Substitutions in a minibinder against an Eikenella HEAT repeat protein

Our target is a HEAT repeat protein from Eikenella, possibly a single domain of it: MNNNELIEQIKNPQTPLRDKIPMILDLAEQRNREIYPLILAALNSAEYAKVRGTLIYALANYPAKPLFEKAIGWLIDGNFEMAHEAAGILDKIEKIEGVRAEKAYAALTAALNNPANETWRVELLGEVLGMFE

We start from this minibinder: GDGKLSDEDLKWIAEELKKMMDELAKSNLDERLLRELQRLYKIVKQRVVDNEDDDDDDDDDDDDEELLYRIFRLLYKVYKLIKESERR

In silico complex, binder last:
Amino acid sequence: MNNNELIEQIKNPQTPLRDKIPMILDLAEQRNREIYPLILAALNSAEYAKVRGTLIYALANYPAKPLFEKAIGWLIDGNFEMAHEAAGILDKIEKIEGVRAEKAYAALTAALNNPANETWRVELLGEVLGMFE
Amino acid sequence: GDGKLSDEDLKWIAEELKKMMDELAKSNLDERLLRELQRLYKIVKQRVVDNEDDDDDDDDDDDDEELLYRIFRLLYKVYKLIKESERR
Repeated sequence: MNNNELIEQIKNPQTPLRDKIPMILDLAEQRNREIYPLILAALNSAEYAKVRGTLIYALANYPAKPLFEKAIGWLIDGNFEMAHEAAGILDKIEKIEGVRAEKAYAALTAALNNPANETWRVELLGEVLGMFE
Repeated sequence: GDGKLSDEDLKWIAEELKKMMDELAKSNLDERLLRELQRLYKIVKQRVVDNEDDDDDDDDDDDDEELLYRIFRLLYKVYKLIKESERR
């Protein structure tokens, strides 16, 4: 099945989710340009609600810097799997420009002080903040 | 079987992931791959915990099959890396 056929299967509402996920991962490993915005849209859809961590994993095949602010958001507000995959994207970024880094540091520091955080999130936020030092 | 990973299957997978983490850490072959493996291990362990403690959203076959697909791809990558390092 060629990439255009894979894209059409992914867009088809009749295609079961279990079949779509391998297709998405295969296209993302190729850095396919057409699937990238579809993955971003899927992260906000009810259809993919239980596999959002895997969608973020797929995005990790693409350049990490354009995903920086999204990954910070997923780390702070995402479920366990989303937050851990987002940390993986952030781990690949060696340098970020000063203004973006300052905003992220402030957001992460504020998030770390949230008393509602579960232990795993506090630990993960601390690890990511360590990357800024 | 019933289209989802059993608790025994998930525990077995977690053990295999741990073995691969230990081997990769000893060899110091690929730090990024080790971190990827560690994240997947944490995710698998959390799913075992969720299945044992929570019965309201752990019945979805699609979640388990998607995770299984990711696990096999990663284990194969680690296996190939270790085998290539042994041939020298």

Every structure and binding effect here is computed rather than measured, and would need confirming by experiment.

We begin with R70Y and R73P, and the prediction is: far worse. In the starting binder, R70 hydrogen-bonds to target T54, lies against Y57 and forms a salt bridge with E85, while R73 pairs with target E29. The variant has no reliable placement. Lost charges could explain that, as could a proline disrupting the third helix.

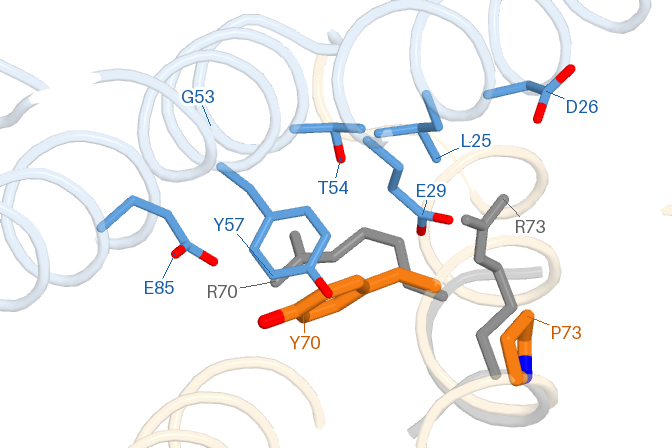
R70Y and R73P laid onto the earlier pose near target T54, Y57, E85 and E29, with old side chains gray, new ones orange and target residues blue. Only one of the repeated predictions is pictured each time, with dashes for its possible hydrogen bonds; the text follows the consensus of the predictions, so the two can differ.

In the K42R and L74V variant, predicted recognition of the target is improved over the starting design. K42, in the second helix, rested on target F80. Arginine keeps that contact, adds H84 and reaches E127 for a salt bridge. V74 only grazes target Y57, and binder R39 gains a bridge to target D91. The arginine's reach is a plausible cause, though the substitutions come together. Both carry forward, and this becomes the current lead.

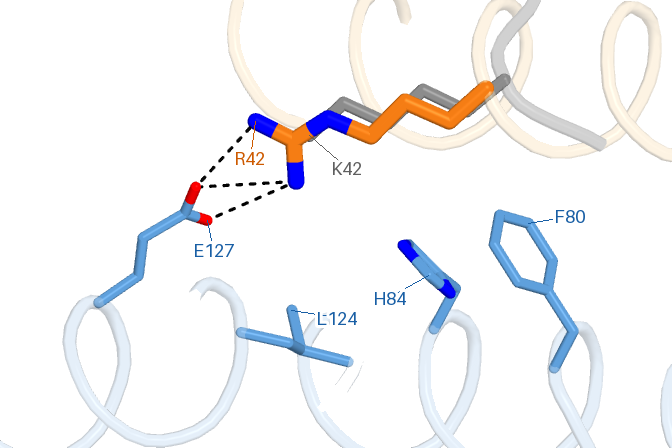
K42R with target F80, H84, L124 and E127.

What Q46F with D61S does to modelled binding is reduce it sharply. Binder position 46 sits against target F80 either way, and loop position 61 has no lasting contact before or after. Binder R70 loses its hydrogen bond to target T54, but the local contacts hardly explain so large a drop.

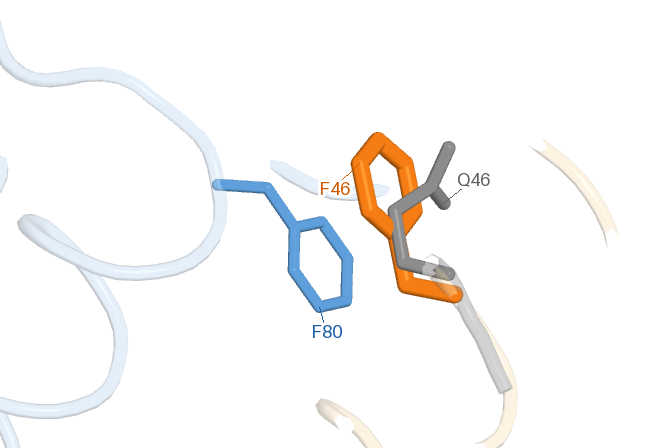
Q46F beside target F80.

Predicted affinity for the R35N and R39L variant goes down steeply. Both arginines, in the second helix, formed salt bridges with target D91. N35 no longer holds the target, L39 settles against target H84 and E85, and the binder shifts position. We can infer that this acidic patch wants positive partners.

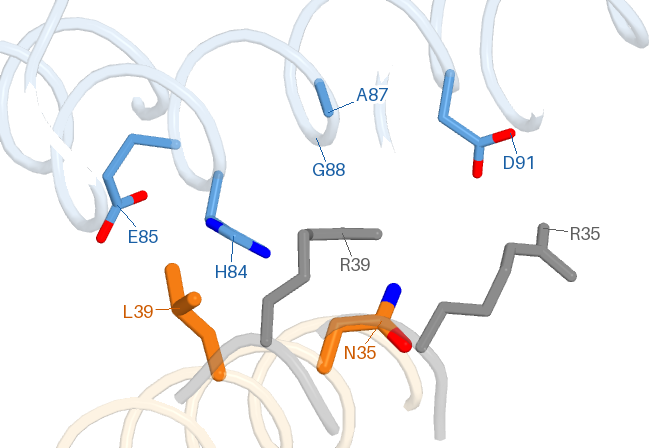
R39L and R35N with target H84, E85, A87, G88 and D91.

R35K with D63E is evaluated next, and the computed call is unfavorable. K35 keeps the bridge to target D91, and E63, in the loop, gains one to target K50. However, binder R39 loses target D91 and H84, and binder I43 also leaves H84. Conserving a charge may not conserve the contacts around it.

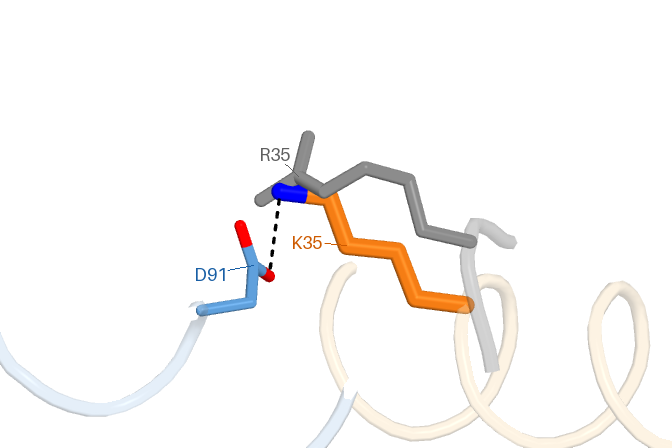
R35K beside target D91.

Through R47L and D63Y the binder is modified again, and its expected affinity falls a long way. R47, in the second helix, paired with target E81, while D63 merely brushed target R18. No dependable pose emerges. Leucine cannot replace that salt bridge, although a bulky tyrosine in the acidic loop may also contribute.

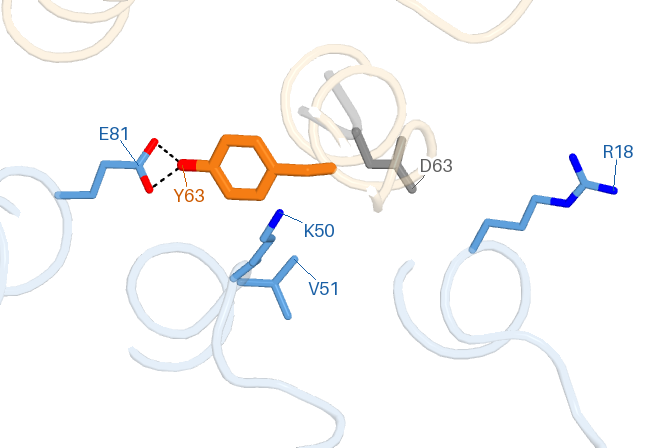
D63Y with target R18, K50, V51 and E81.

For R32L with R73I, the prediction is: far worse. Binder R32 lay along target K92 and paired with E94. Binder R73 covered target L25 and Y57 and paired with D26 and E29. The variant cannot be placed with confidence, and this trial alone cannot tell us which arginine is missed.

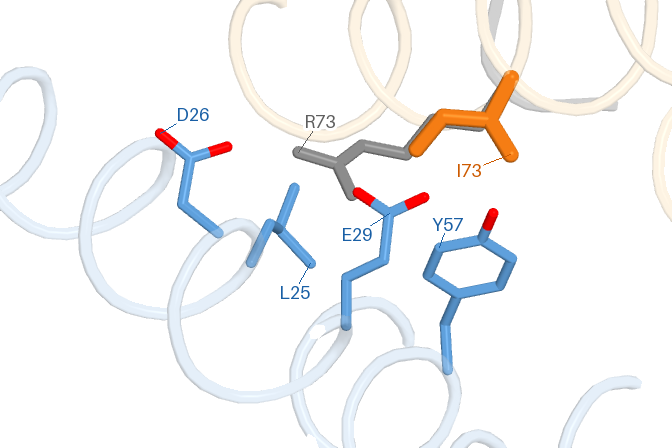
R73I laid onto the earlier pose, with target L25, D26, E29 and Y57.

In the R47H and R70L variant, modelled recognition is poorer than in the current lead. H47 keeps a hydrogen bond to target E81 in place of the salt bridge. L70 loses hold of the target, where arginine engaged T54, Y57, E81 and E85. Taken with the R70Y trial, this suggests that the site suits a long, positive hydrogen-bond donor.

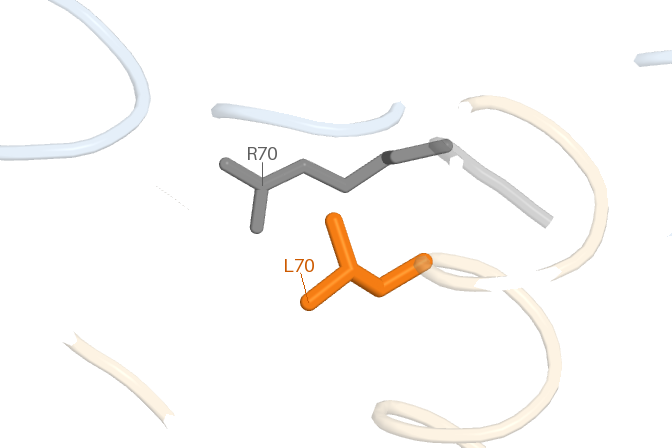
R70L, with the old binder laid onto the new pose and no target residue close enough to be drawn.

What E36Q with E66R does to predicted binding is reduce it. Binder position 36 only skims target Y57 in either form. R66 keeps target I21 and V51, loses T54, and removes a negative charge from beside target E81. Binder R42 also leaves target F80, and binder Y69 leaves P22. That lost packing may outweigh any relief from repulsion.

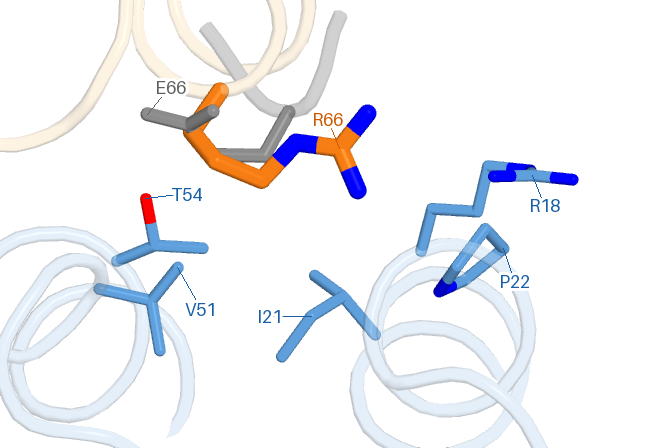
E66R with target R18, I21, P22, V51 and T54.

Predicted affinity for the R42M and R73K variant goes down. M42 still lies on target F80 and H84 but cannot pair with E127. K73 keeps the bridges to target D26 and E29 but loses Y57. Either loss could matter, and binder R39 also gives up target D91.

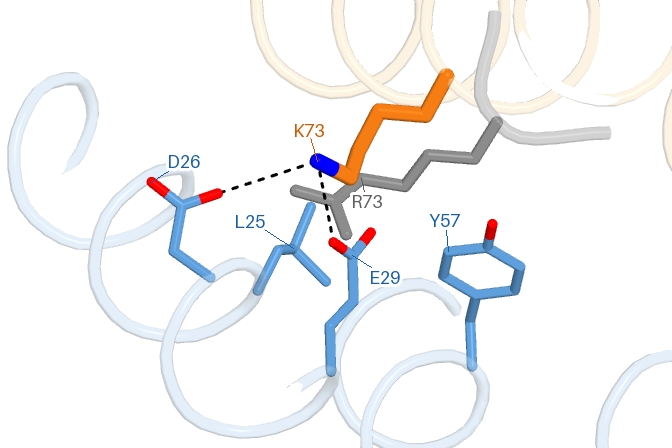
R73K with target L25, D26, E29 and Y57.

I43V with R47Y is evaluated, and the computed call is strongly unfavorable. Binder I43 nestled among target E81, H84 and E85, with R47 bridging to E81. The variant finds no convincing pose. Valine offers less packing surface and tyrosine no positive charge, so both may weaken the same patch.

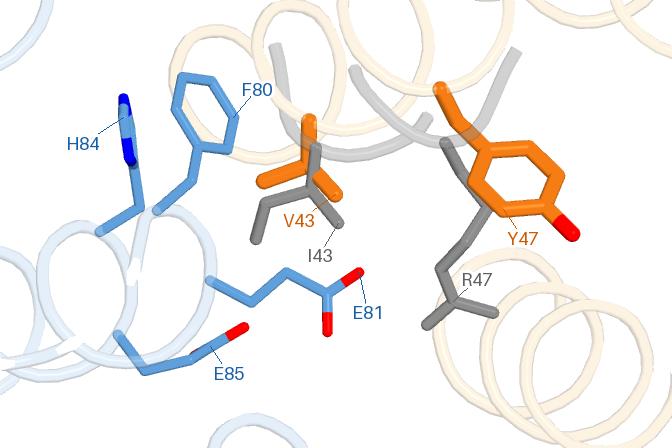
I43V and R47Y with target F80, E81, H84 and E85.

With E66P and Y76R, the binder's expected affinity rises. P66 rests on target V51 and T54 without the glutamate's charge near E81, and it sits at the start of the third helix, where proline is usually tolerated. R76 pairs with target E29, whereas the tyrosine had no stable contact. Binder D59 and D60 gain backbone hydrogen bonds to target K50 and N79, although binder D61 now approaches the like-charged E81. We cannot divide the credit, and both substitutions enter the current lead.

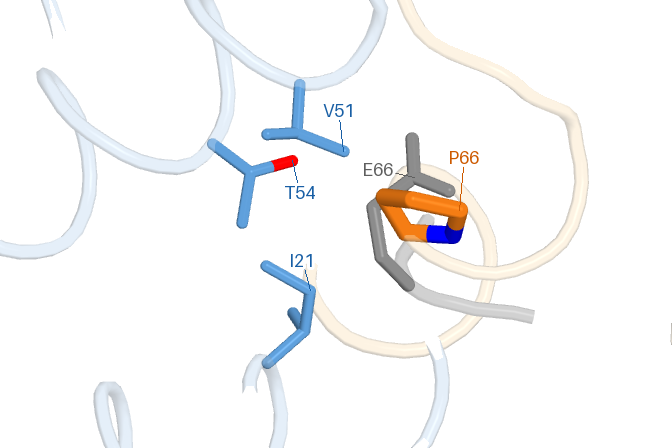
E66P with target I21, V51 and T54.

For G3L with R32L, the prediction is: far worse. G3, near the binder's N-terminus, had no lasting contact, while R32 held target K92 and E94. Again there is no trustworthy pose. R32L has now appeared in two such variants, which casts suspicion on the loss of its salt bridge.

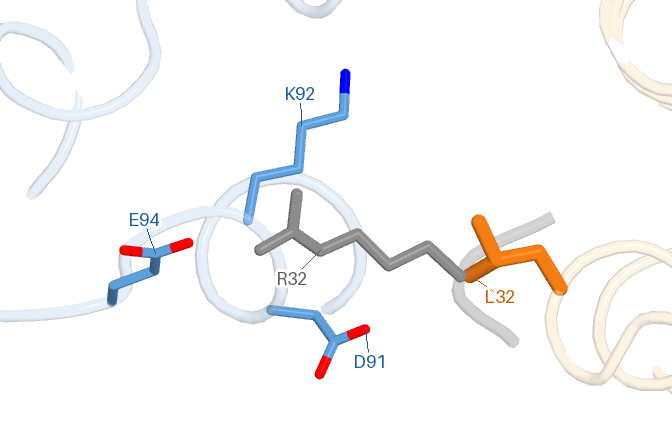
R32L with target D91, K92 and E94.

In the E65F and S85F variant, predicted recognition is about equal to that of the current lead. F65 stays against target R18 without the salt bridge, and binder D63 picks up that pairing, perhaps compensating. Binder position 85 is off the interface in both forms. Neither substitution is kept.

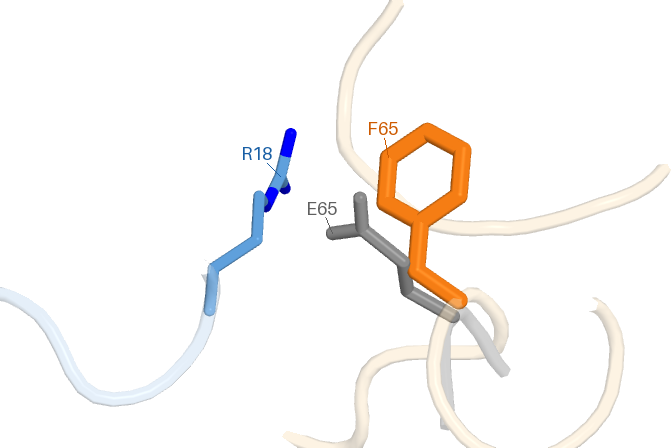
E65F beside target R18.

What R35Q with R39F does to computed binding is reduce it greatly. The arginines both paired with target D91, and R39 also lay across H84, A87 and G88. The variant has no reliable placement. As with R35N and R39L, the likely problem is leaving target D91 without a positive partner.

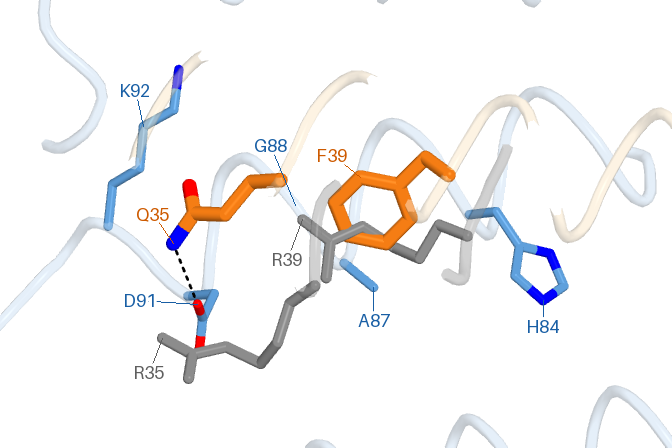
R39F and R35Q with target H84, A87, G88, D91 and K92.

Predicted affinity for the Q46D and D59N variant goes down sharply. Binder Q46 rested on target F80, and D59 made a backbone hydrogen bond to target K50. No pose is dependable. Asparagine could in principle keep a backbone bond, so the likelier trouble is a short, acidic side chain facing target F80, near E81.

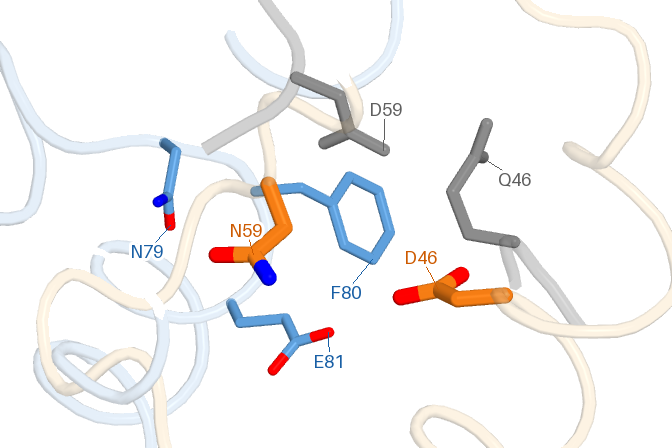
D59N and Q46D laid onto the earlier pose, with target N79, F80 and E81.

R35K with R42M is evaluated, and the modelled call is unfavorable. K35 keeps its bridge to target D91 but no longer lies against it, while M42 keeps target H84 and loses F80 and E127. Each substitution has also scored worse with a different partner, which suggests, without isolating either, that arginine suits both positions.

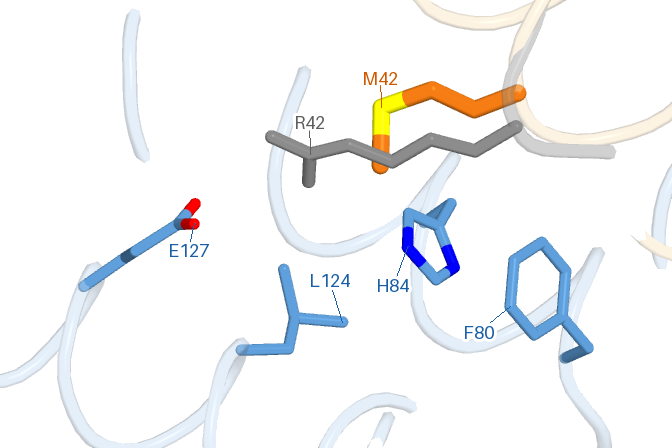
R42M with target F80, H84, L124 and E127.

With G3L and R73I, the binder's expected affinity rises. I73 gives up the bridges to target D26 and E29 but keeps L25 and Y57, a surface that suits a hydrophobic side chain, and binder R76 is there to pair with E29. L3 makes no lasting contact, but the backbone of binder G1 now hydrogen-bonds to target R18, and binder E36 regains a hydrogen bond to Y57. Both substitutions join the current lead. Each fared badly alongside R32L, which further implicates R32L in those results.

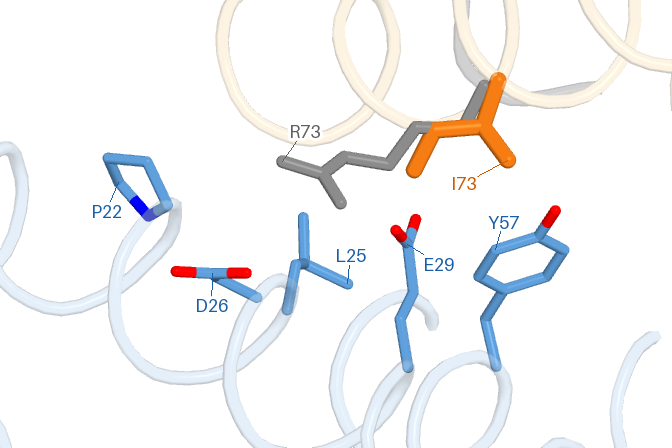
R73I with target P22, L25, D26, E29 and Y57.

For Q46H with E65F, the prediction is: essentially no difference. H46 rests on target F80 as glutamine did. F65 trades its salt bridge with target R18 for packing against R18 and P22, and binder D63 again takes over the pairing. The exchange seems roughly even, and the current lead stays.

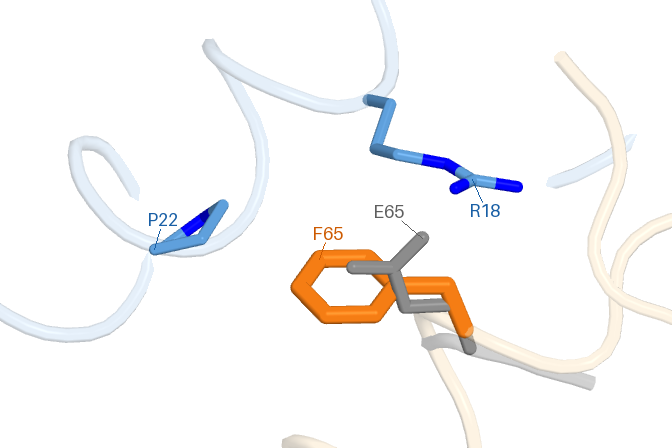
E65F with target R18 and P22.

The best design overall carries G3L, K42R, E66P, R73I, L74V and Y76R. It is predicted to bind far better than the start, with a confidently modelled interface: GDLKLSDEDLKWIAEELKKMMDELAKSNLDERLLRELQRLYRIVKQRVVDNEDDDDDDDDDDDDEPLLYRIFIVLRKVYKLIKESERR

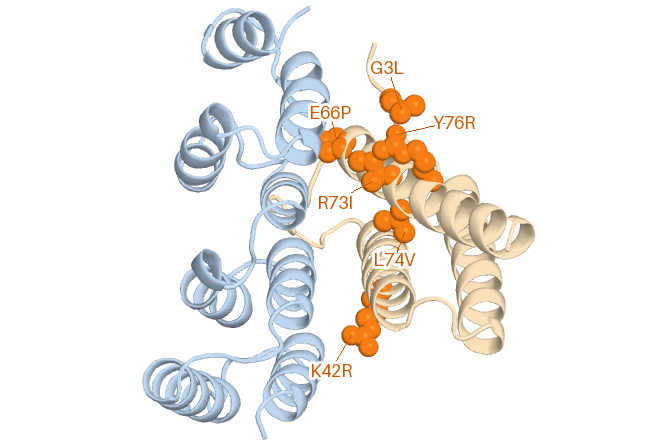
The whole final complex, with the target pale blue, the binder pale orange and side chains that differ from the start as orange spheres.

So what does this target want? The predictions favor a row of arginines along the binder's second helix: R32 for target E94, R35 and R39 for D91, R42 for E127, and R47 for E81. Among them, binder I43 supplies hydrophobic packing against target F80, E81 and H84, and position 46 meets F80 with glutamine or, apparently, histidine.

On the third helix, they favor R70 for target T54, E81 and E85, and R76 for E29. Nonpolar surfaces belong around these, with binder P66 on target V51 and T54, Y69 on I21, P22 and L25, and I73 and V74 on Y57. Position 65 appears to accept glutamate or phenylalanine beside target R18. In the connecting loop, binder D62 hydrogen-bonds to the target backbone from R52 to T54, though no trial tests it.

The predictions argue against neutralizing the second helix's arginines or R70, and suggest caution with lysine at 35, phenylalanine or aspartate at 46, and proline in the middle of a helix. Because substitutions came in pairs, each of these assignments is an inference, best supported where a pattern recurs with different partners.